Q: The target is a DUF2059 domain-containing protein from Methylobacterium.

Target sequence: MRIATLALLTFALGFSGPACAQAPAPAKPVPQVTVDPARLAAAKAVVARAQGDRDTTLQAMTAPMTAMVQQMGLKQPDRAKVMVQEVIMPILSAHYDELLNLQALSFAAVLSKEDLEAIAVFYDTPAGRNMAKAQPQLAQAQLTGMQHWIGSLAGEMQTKLQATAEAHGWAPGGNRPKPN

Starting minibinder: SLAERLLSGVPEEVVDSMSEEELIVLIAILAFAAFERNGGNLKKFPSIAKEFVSLYNKVKKRKEEKKQ

Co-folded model of the target and the binder:
């Protein structure tokens, strides 16, 4: 496959600035209000410390990505593995820091340099490193709890609607819940 | 959806001109971006992937309909 096709995918993510090899991107550059370079540097330090290791993340993604590619029609394991290892993962590896930079811009837009520097110092403590490592587990636990809470609300909503209809003598066919 | 929003970063005419392999690579990259936006939780990747596989099939069907 031609390298020019892969360069087009870099433009497709909207995170990189370089034009695709086949055609320059006609889209406007992404001009943003310039963030103070020192504040952005502090934000990058925070994101780097809060995120899992780059190489560990990319390595762990290889198998799940291969499975996804096979679901999209590359059923032959050899071809799927080659596409992931020789096309997809190299593109992601080469451009991963650009994605982290977008996250850092979000931090720099909201927090002061002094706050960002203090946060980076916290992540360098043992507790801070443990908190950063625990982020996937915390996110999963929070999602699981939220899903359970939402499920319990849906059941209670149905029960209260039923009880209300009975208390007010509403016709069964007329009180079927209609979500707002 | 997030998948459709991420895909809209590429002009439709460019997407429609892609080979099947190019589209697979694009969708895989979009799925990774969504995975990172959701905090990089590997346990969530199968559900993210399912959404993007569905998007791939939708785009492939659209391209086939335009061809005829």
């Amino acid at each position: 496959m031609r390298i020019a096709t892969l360069a087009l995918l870099t433009f497709a993510l909207g995170f990189s600035g370089p034009a695709c090899a086949q055609a320059p991107a006609p889209a406007k550059p992404v001009p943003q209000v310039t963030v103070d370079p020192a504040r952005l540097a502090a934000a990058k330090a925070v994101v780097a410390r809060a995120q899992g290791d780059r190489d560990t993340t990319l390595q762990a993604m290889t198998a799940p990505m291969t499975a996804m590619v096979q679901q999209m029609g590359l059923k032959q394991p050899d071809r799927a593995k080659v596409m992931v290892q020789e096309v997809i993962m190299p593109i992601l590896s080469a451009h991963y820091d650009e994605l982290l930079n977008l996250q850092a811009l979000s931090f720099a837009a909201v927090l002061s340099k002094e706050d960002l520097e203090a946060i980076a110092v916290f992540y360098d403590t043992p507790a801070g490193r443990n908190m950063a490592k625990a982020q996937p587990q915390l996110a999963q636990a929070q999602l699981t709890g939220m899903q359970h809470w939402i499920g319990s609300l849906a059941g209670e909503m149905q029960t209260k609607l039923q009880a209300t209809a009975e208390a007010h003598g509403w016709a069964p066919g007329g009180n079927r819940p209609k979500p707002n | 959806s997030l998948a459709e929003r991420l895909l809209s970063g590429v002009p439709e005419e460019v997407v429609d001109s892609m080979s099947e392999e190019e589209l697979i690579v694009l969708i895989a990259i979009l799925a990774f971006a969504a995975f990172e936006r959701n905090g990089g939780n590997l346990k969530k990747f199968p559900s993210i992937a399912k959404e993007f596989v569905s998007l791939y099939n939708k785009v492939k069907k659209r391209k086939e309909e335009k061809k005829q």

A: The structures and outcomes here are all computed predictions, with no experimental check.

Q: In the first trial, do the binder mutations Leu42Phe and Tyr56Phe reduce its affinity for the target?

A: No, predicted affinity stays about the same, so the starting design remains the parent sequence, the best so far. Leu42 only grazes target Ala60 and Met61, whereas Phe42 rests against both and Thr57. Phe56 still touches target Met72 but lacks the hydroxyl that hydrogen-bonds to its backbone. The pose shifts, and a gain and a loss may be cancelling.

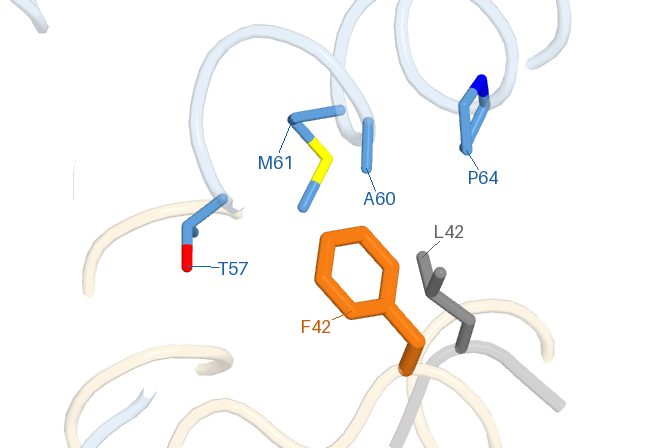
Leu42Phe, with the old side chain in gray, the new one in orange, and target Thr57, Ala60, Met61 and Pro64 in blue. Each close-up shows one of several predicted models, with close polar atoms joined by dashes; the text goes by what most predictions agree on, which may be fewer bonds.

Q: Does Val25Gly push affinity up or down?

A: Neither, by the prediction, and it is not kept. Val25, in the binder's third helix, sits against target Met83, Val87 and Ile88; glycine hardly reaches that patch. The binder shifts, losing some contacts while its Ala28 and Leu42 gain packing against target Met65 and Met61, which may compensate.

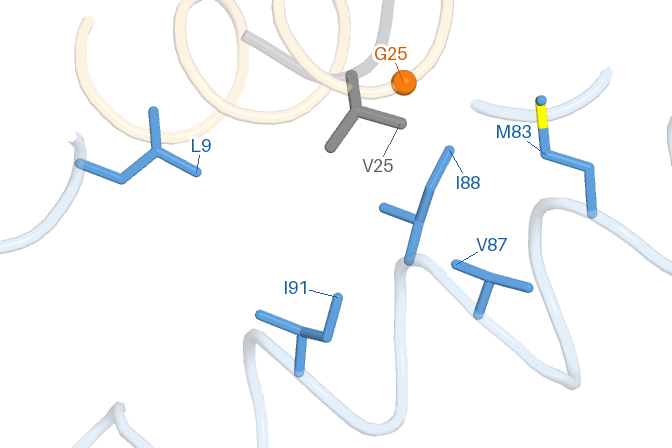
Val25Gly beside target Met83, Val87, Ile88 and Ile91.

Q: So if I introduce Pro11Glu, does binding go down?

A: No, modelled binding holds about steady, and the parent sequence stays. Although the pose moves, neither residue at this loop position makes a lasting contact with the target.

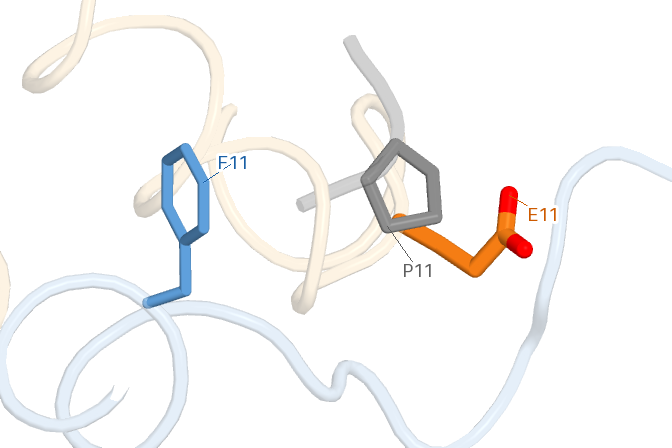
Pro11Glu shown with target Phe11.

Q: Is complex formation favoured or disfavoured by Phe35Tyr with Glu36Ile?

A: Favoured, in the prediction, and both third-helix mutations enter the parent sequence. Either ring at position 35 lies against target Met61. Glu36 contacts target Tyr96 and Leu99, while Ile36 meets Gln51 and Leu99 and forms a backbone hydrogen bond to Gln103. In the shifted pose, binder Phe32 also reaches target Thr57, and binder Ala33 reaches Leu99. A nonpolar neighbour plausibly suits that leucine better than a carboxylate does, though this trial cannot separate the two mutations.

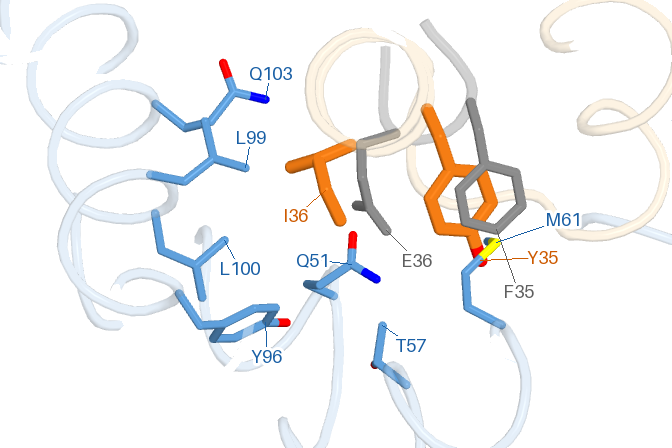
Glu36Ile and Phe35Tyr with target Gln51, Met61, Tyr96, Leu99 and Gln103.

Q: Do Glu22Ala and Ala49Lys reduce affinity?

A: No, they leave computed affinity roughly as it is, and neither is retained. Ala22, in the third helix, gives up a salt bridge to target Arg2, and the pose shifts. Lys49, in the fourth, touches target Met68 as alanine does. The salt bridge seems dispensable, at least in this pairing.

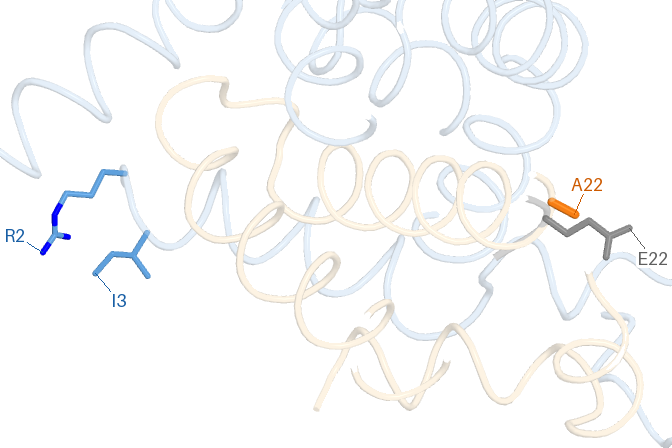
Glu22Ala near target Arg2 and Ile3.

Q: Which way does Val53Ile move affinity?

A: Neither way appreciably, as modelled, so valine stays. This fourth-helix residue already contacts target Gln71 and Met72. Isoleucine, one carbon larger, also reaches Met68, with no evident benefit.

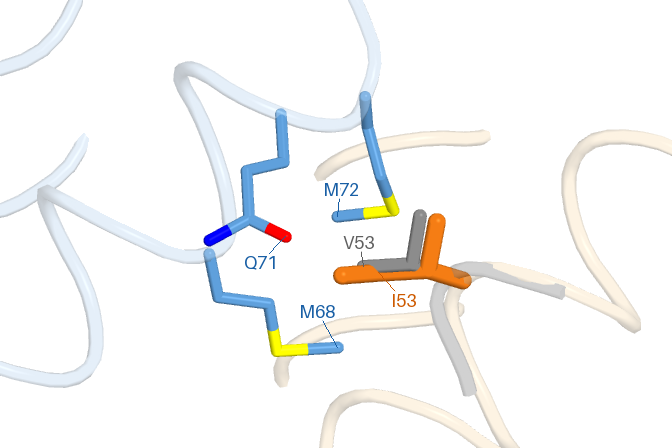
Val53Ile against target Met68, Gln71 and Met72.

Q: If I introduce Glu20Ile and Phe32Asn, does binding go down?

A: Yes, predicted binding drops sharply, and the pair is discarded. In the parent sequence, Glu20 merely brushes target Met72, but Phe32 nestles among target Thr57, Leu58, Met61, Met65, Leu92, Tyr96 and Leu99. The variant cannot be placed reliably, so its contacts are unknown. Putting a small polar amide into that largely hydrophobic pocket is the likelier cause, although both mutations could contribute.

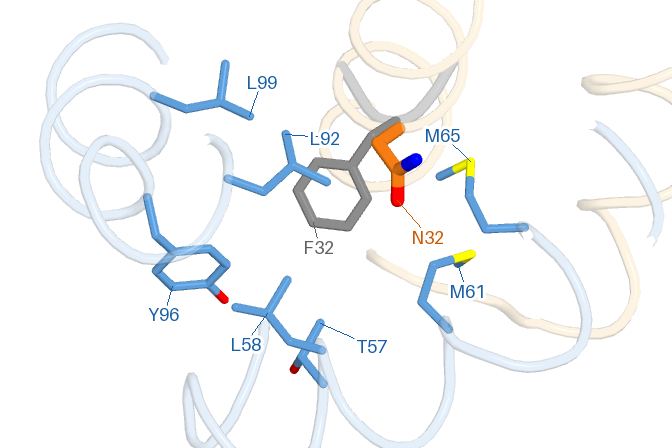
Phe32Asn, with the variant laid onto the earlier pose, among target residues including Leu58, Met61, Leu92 and Tyr96.

Q: Does Lys43Glu favour or disfavour complex formation?

A: It is predicted to favour it, and Glu43 joins the parent sequence. Lys43, in the fourth helix, leans on target Pro136, while glutamate only skims Pro136, Ala139 and Gln140. These contacts do not explain the gain; removing the positive charge might play a part.

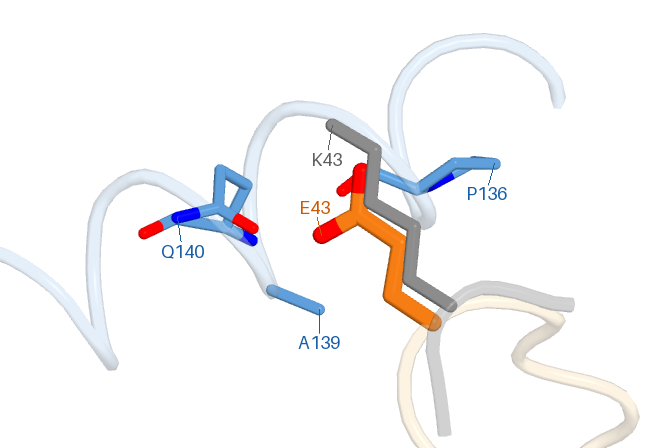
Lys43Glu beside target Pro136, Ala139 and Gln140.

Q: Does Leu26Asn reduce the binder's affinity?

A: Yes, it lowers the expected affinity, so leucine stays. Leu26 has no consistent target contact, and asparagine only grazes target Ala7, yet the pose shifts. Asparagine is more polar and a poorer helix former, so it may unsettle the third helix, which carries much of the interface.

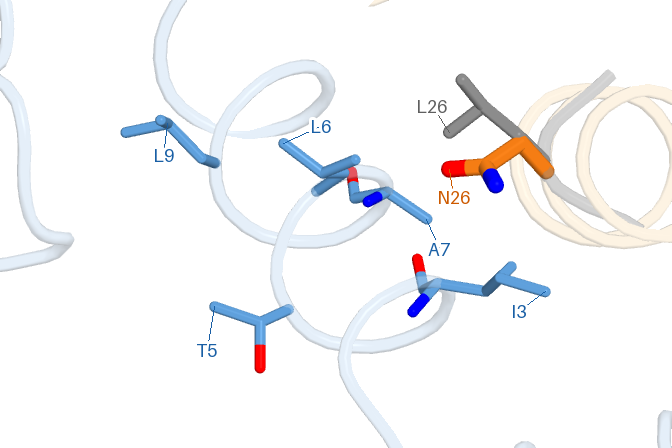
Leu26Asn with target Ile3, Thr5, Leu6, Ala7 and Leu9.

Q: What is your view on Ile24Met, Leu42Met, Phe45Trp and Tyr56Phe together: affinity up or down?

A: Up, as computed, and all four are carried forward. In the third helix, Met24 keeps target Met72, Leu74 and Met83 while trading Val69 for Gly73. In the fourth, Met42 settles against target Ala60, Met61 and Pro64, which leucine scarcely touches. Trp45 covers target Met61, Pro64, Met65 and Met68, as phenylalanine does. Phe56 stays on target Met72 without the hydrogen bond, and binder Val53 gains target Met68. Flexible methionines and a broader ring may fit this methionine-rich surface more closely, but no single mutation can take the credit.

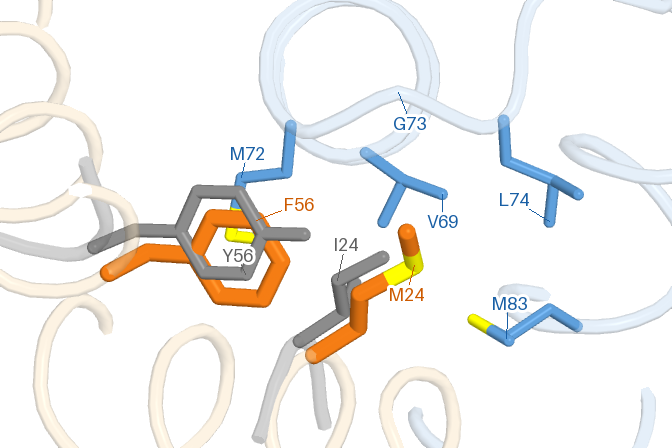
Ile24Met and Tyr56Phe with target Val69, Met72, Gly73, Leu74 and Met83.

Q: If I introduce Ala31Val, Ile36Val, Arg37Asp and Gly39Asn, does binding go down?

A: Yes, modelled binding falls steeply, and none is kept. Local contacts change little: Val31 still meets target Met68, and Val36 keeps Leu99, with backbone hydrogen bonds to target Gln51 and Gln103. Binder position 37 and loop position 39 remain at the fringe. However, the pose shifts, with binder Ile29 losing target Ile91 and binder Met42 losing Ala60 and Pro64. That lost packing may matter, but which mutation causes it is unclear.

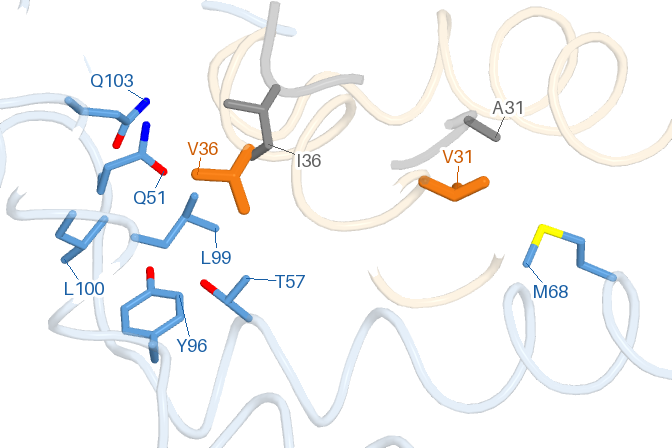
Ile36Val and Ala31Val with target Gln51, Met68, Leu99 and Gln103.

Q: Is complex formation favoured or disfavoured by Tyr35Phe with Glu43Gln?

A: Neither; predicted formation is about the same, and the parent sequence stands. Phe35 keeps target Met61, position 43 moves from target Ala139 to Pro136, and binder Met42 loses target Ala60 and Pro64. Unless the effects offset each other, neither the hydroxyl at 35 nor the negative charge at 43 seems essential, and losing those Met42 contacts need not be costly.

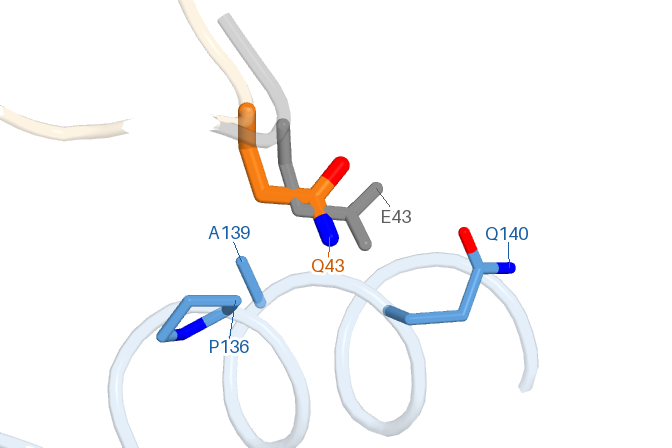
Glu43Gln near target Pro136, Ala139 and Gln140.

Q: Do Glu22Val and Phe32Glu reduce affinity?

A: Yes, they greatly reduce predicted affinity and are dropped. Position 22 has no stable target contact before or after. Of the whole pocket around Phe32, glutamate retains only target Leu92. Elsewhere, binder Glu21 loses its salt bridge to target Arg79, and binder Ala33 and Val53 lose Leu99 and Met68. Replacing the ring with a charge in nonpolar surroundings is the probable cause.

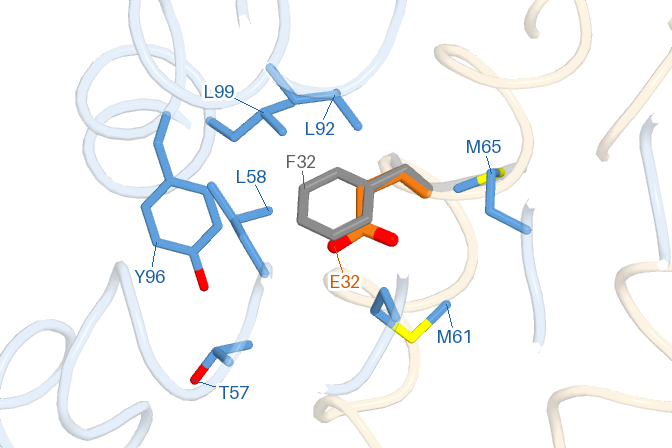
Phe32Glu among target Leu58, Met61, Met65, Leu92, Tyr96 and Leu99.

Q: Do Phe32Pro and Met42Arg push affinity up or down?

A: Far down, by the prediction, so the parent sequence is unchanged. Pro32 reaches only target Met61, Met65 and Leu92, and proline may also distort the helix. Arg42 exchanges methionine's packing for glancing contact with target Thr56 and Ala60. The binder shifts, gaining some contacts, but its Ile29 loses target Leu92 and its Trp45 loses Met61. Either mutation could hurt.

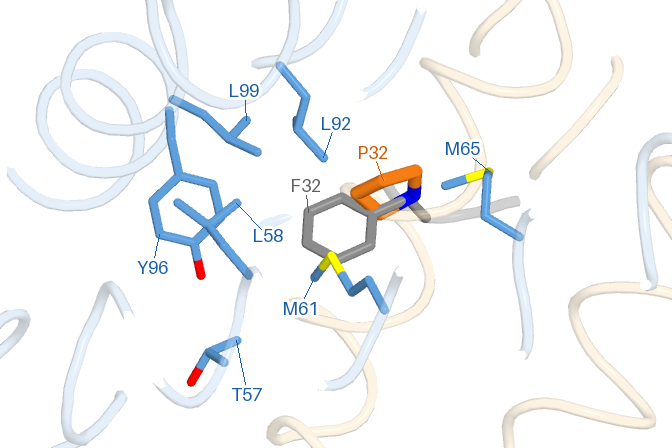
Phe32Pro with target Thr57, Leu58, Met61, Met65, Leu92, Tyr96 and Leu99.

Q: So if I introduce Ile27Met, does binding go down?

A: No, computed binding holds roughly steady, and isoleucine stays. Both hydrophobic side chains reach from the third helix to target Met72, apparently serving equally well.

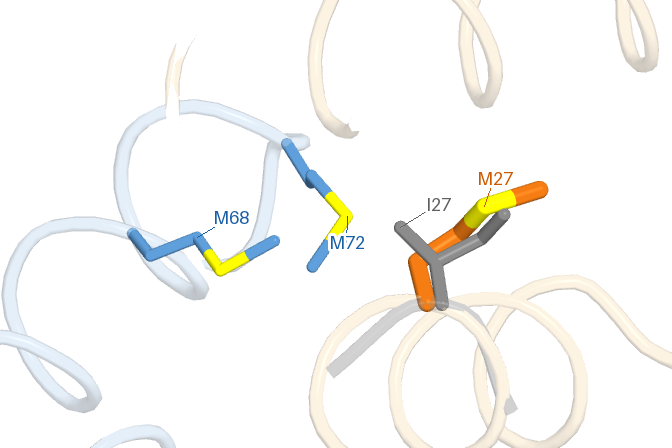
Ile27Met, with the old binder laid onto the new pose, beside target Met68 and Met72.

Q: Which design is best overall?

A: The one carrying Ile24Met, Phe35Tyr, Glu36Ile, Leu42Met, Lys43Glu, Phe45Trp and Tyr56Phe. It is predicted to bind far better than the starting design, with a confidently modelled interface.

Its sequence: SLAERLLSGVPEEVVDSMSEEELMVLIAILAFAAYIRNGGNMEKWPSIAKEFVSLFNKVKKRKEEKKQ

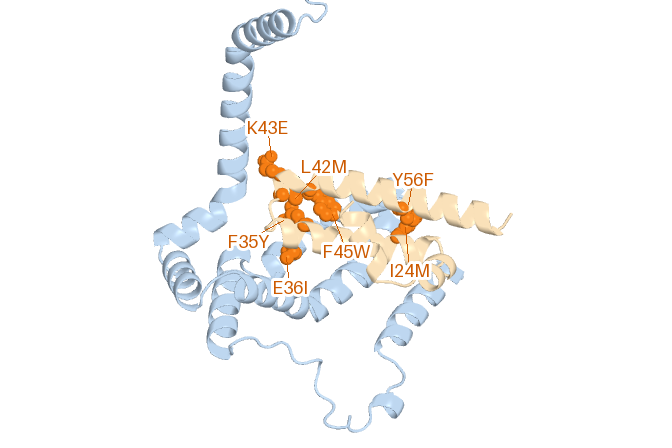
The whole final complex, with the target pale blue, the binder pale orange, and side chains that differ from the start as orange spheres.

Q: What does this target want from a binder?

A: The predictions favour a broad hydrophobic face on the binder's third and fourth helices. At its centre is Phe32, whose ring fills the pocket around target Met61, Met65, Leu92 and Tyr96. Every variant replacing it fares far worse, though each also carries a second mutation.

Around it, the favoured combination has an aromatic residue at 35 against target Met61, isoleucine at 36 against Leu99, and methionine at 42 and tryptophan at 45 over the target's Ala60 to Met68 stretch. Nonpolar side chains at binder positions 24, 27, 53 and 56 surround target Met72. At the edges, binder Glu21 pairs with target Arg79, and glutamate is preferred to lysine at 43, where glutamine also appears acceptable.

The predictions argue against polar, charged or proline residues at 32, asparagine in place of Leu26 despite its lack of steady target contact, and the combined Ala31Val, Ile36Val, Arg37Asp and Gly39Asn mutations.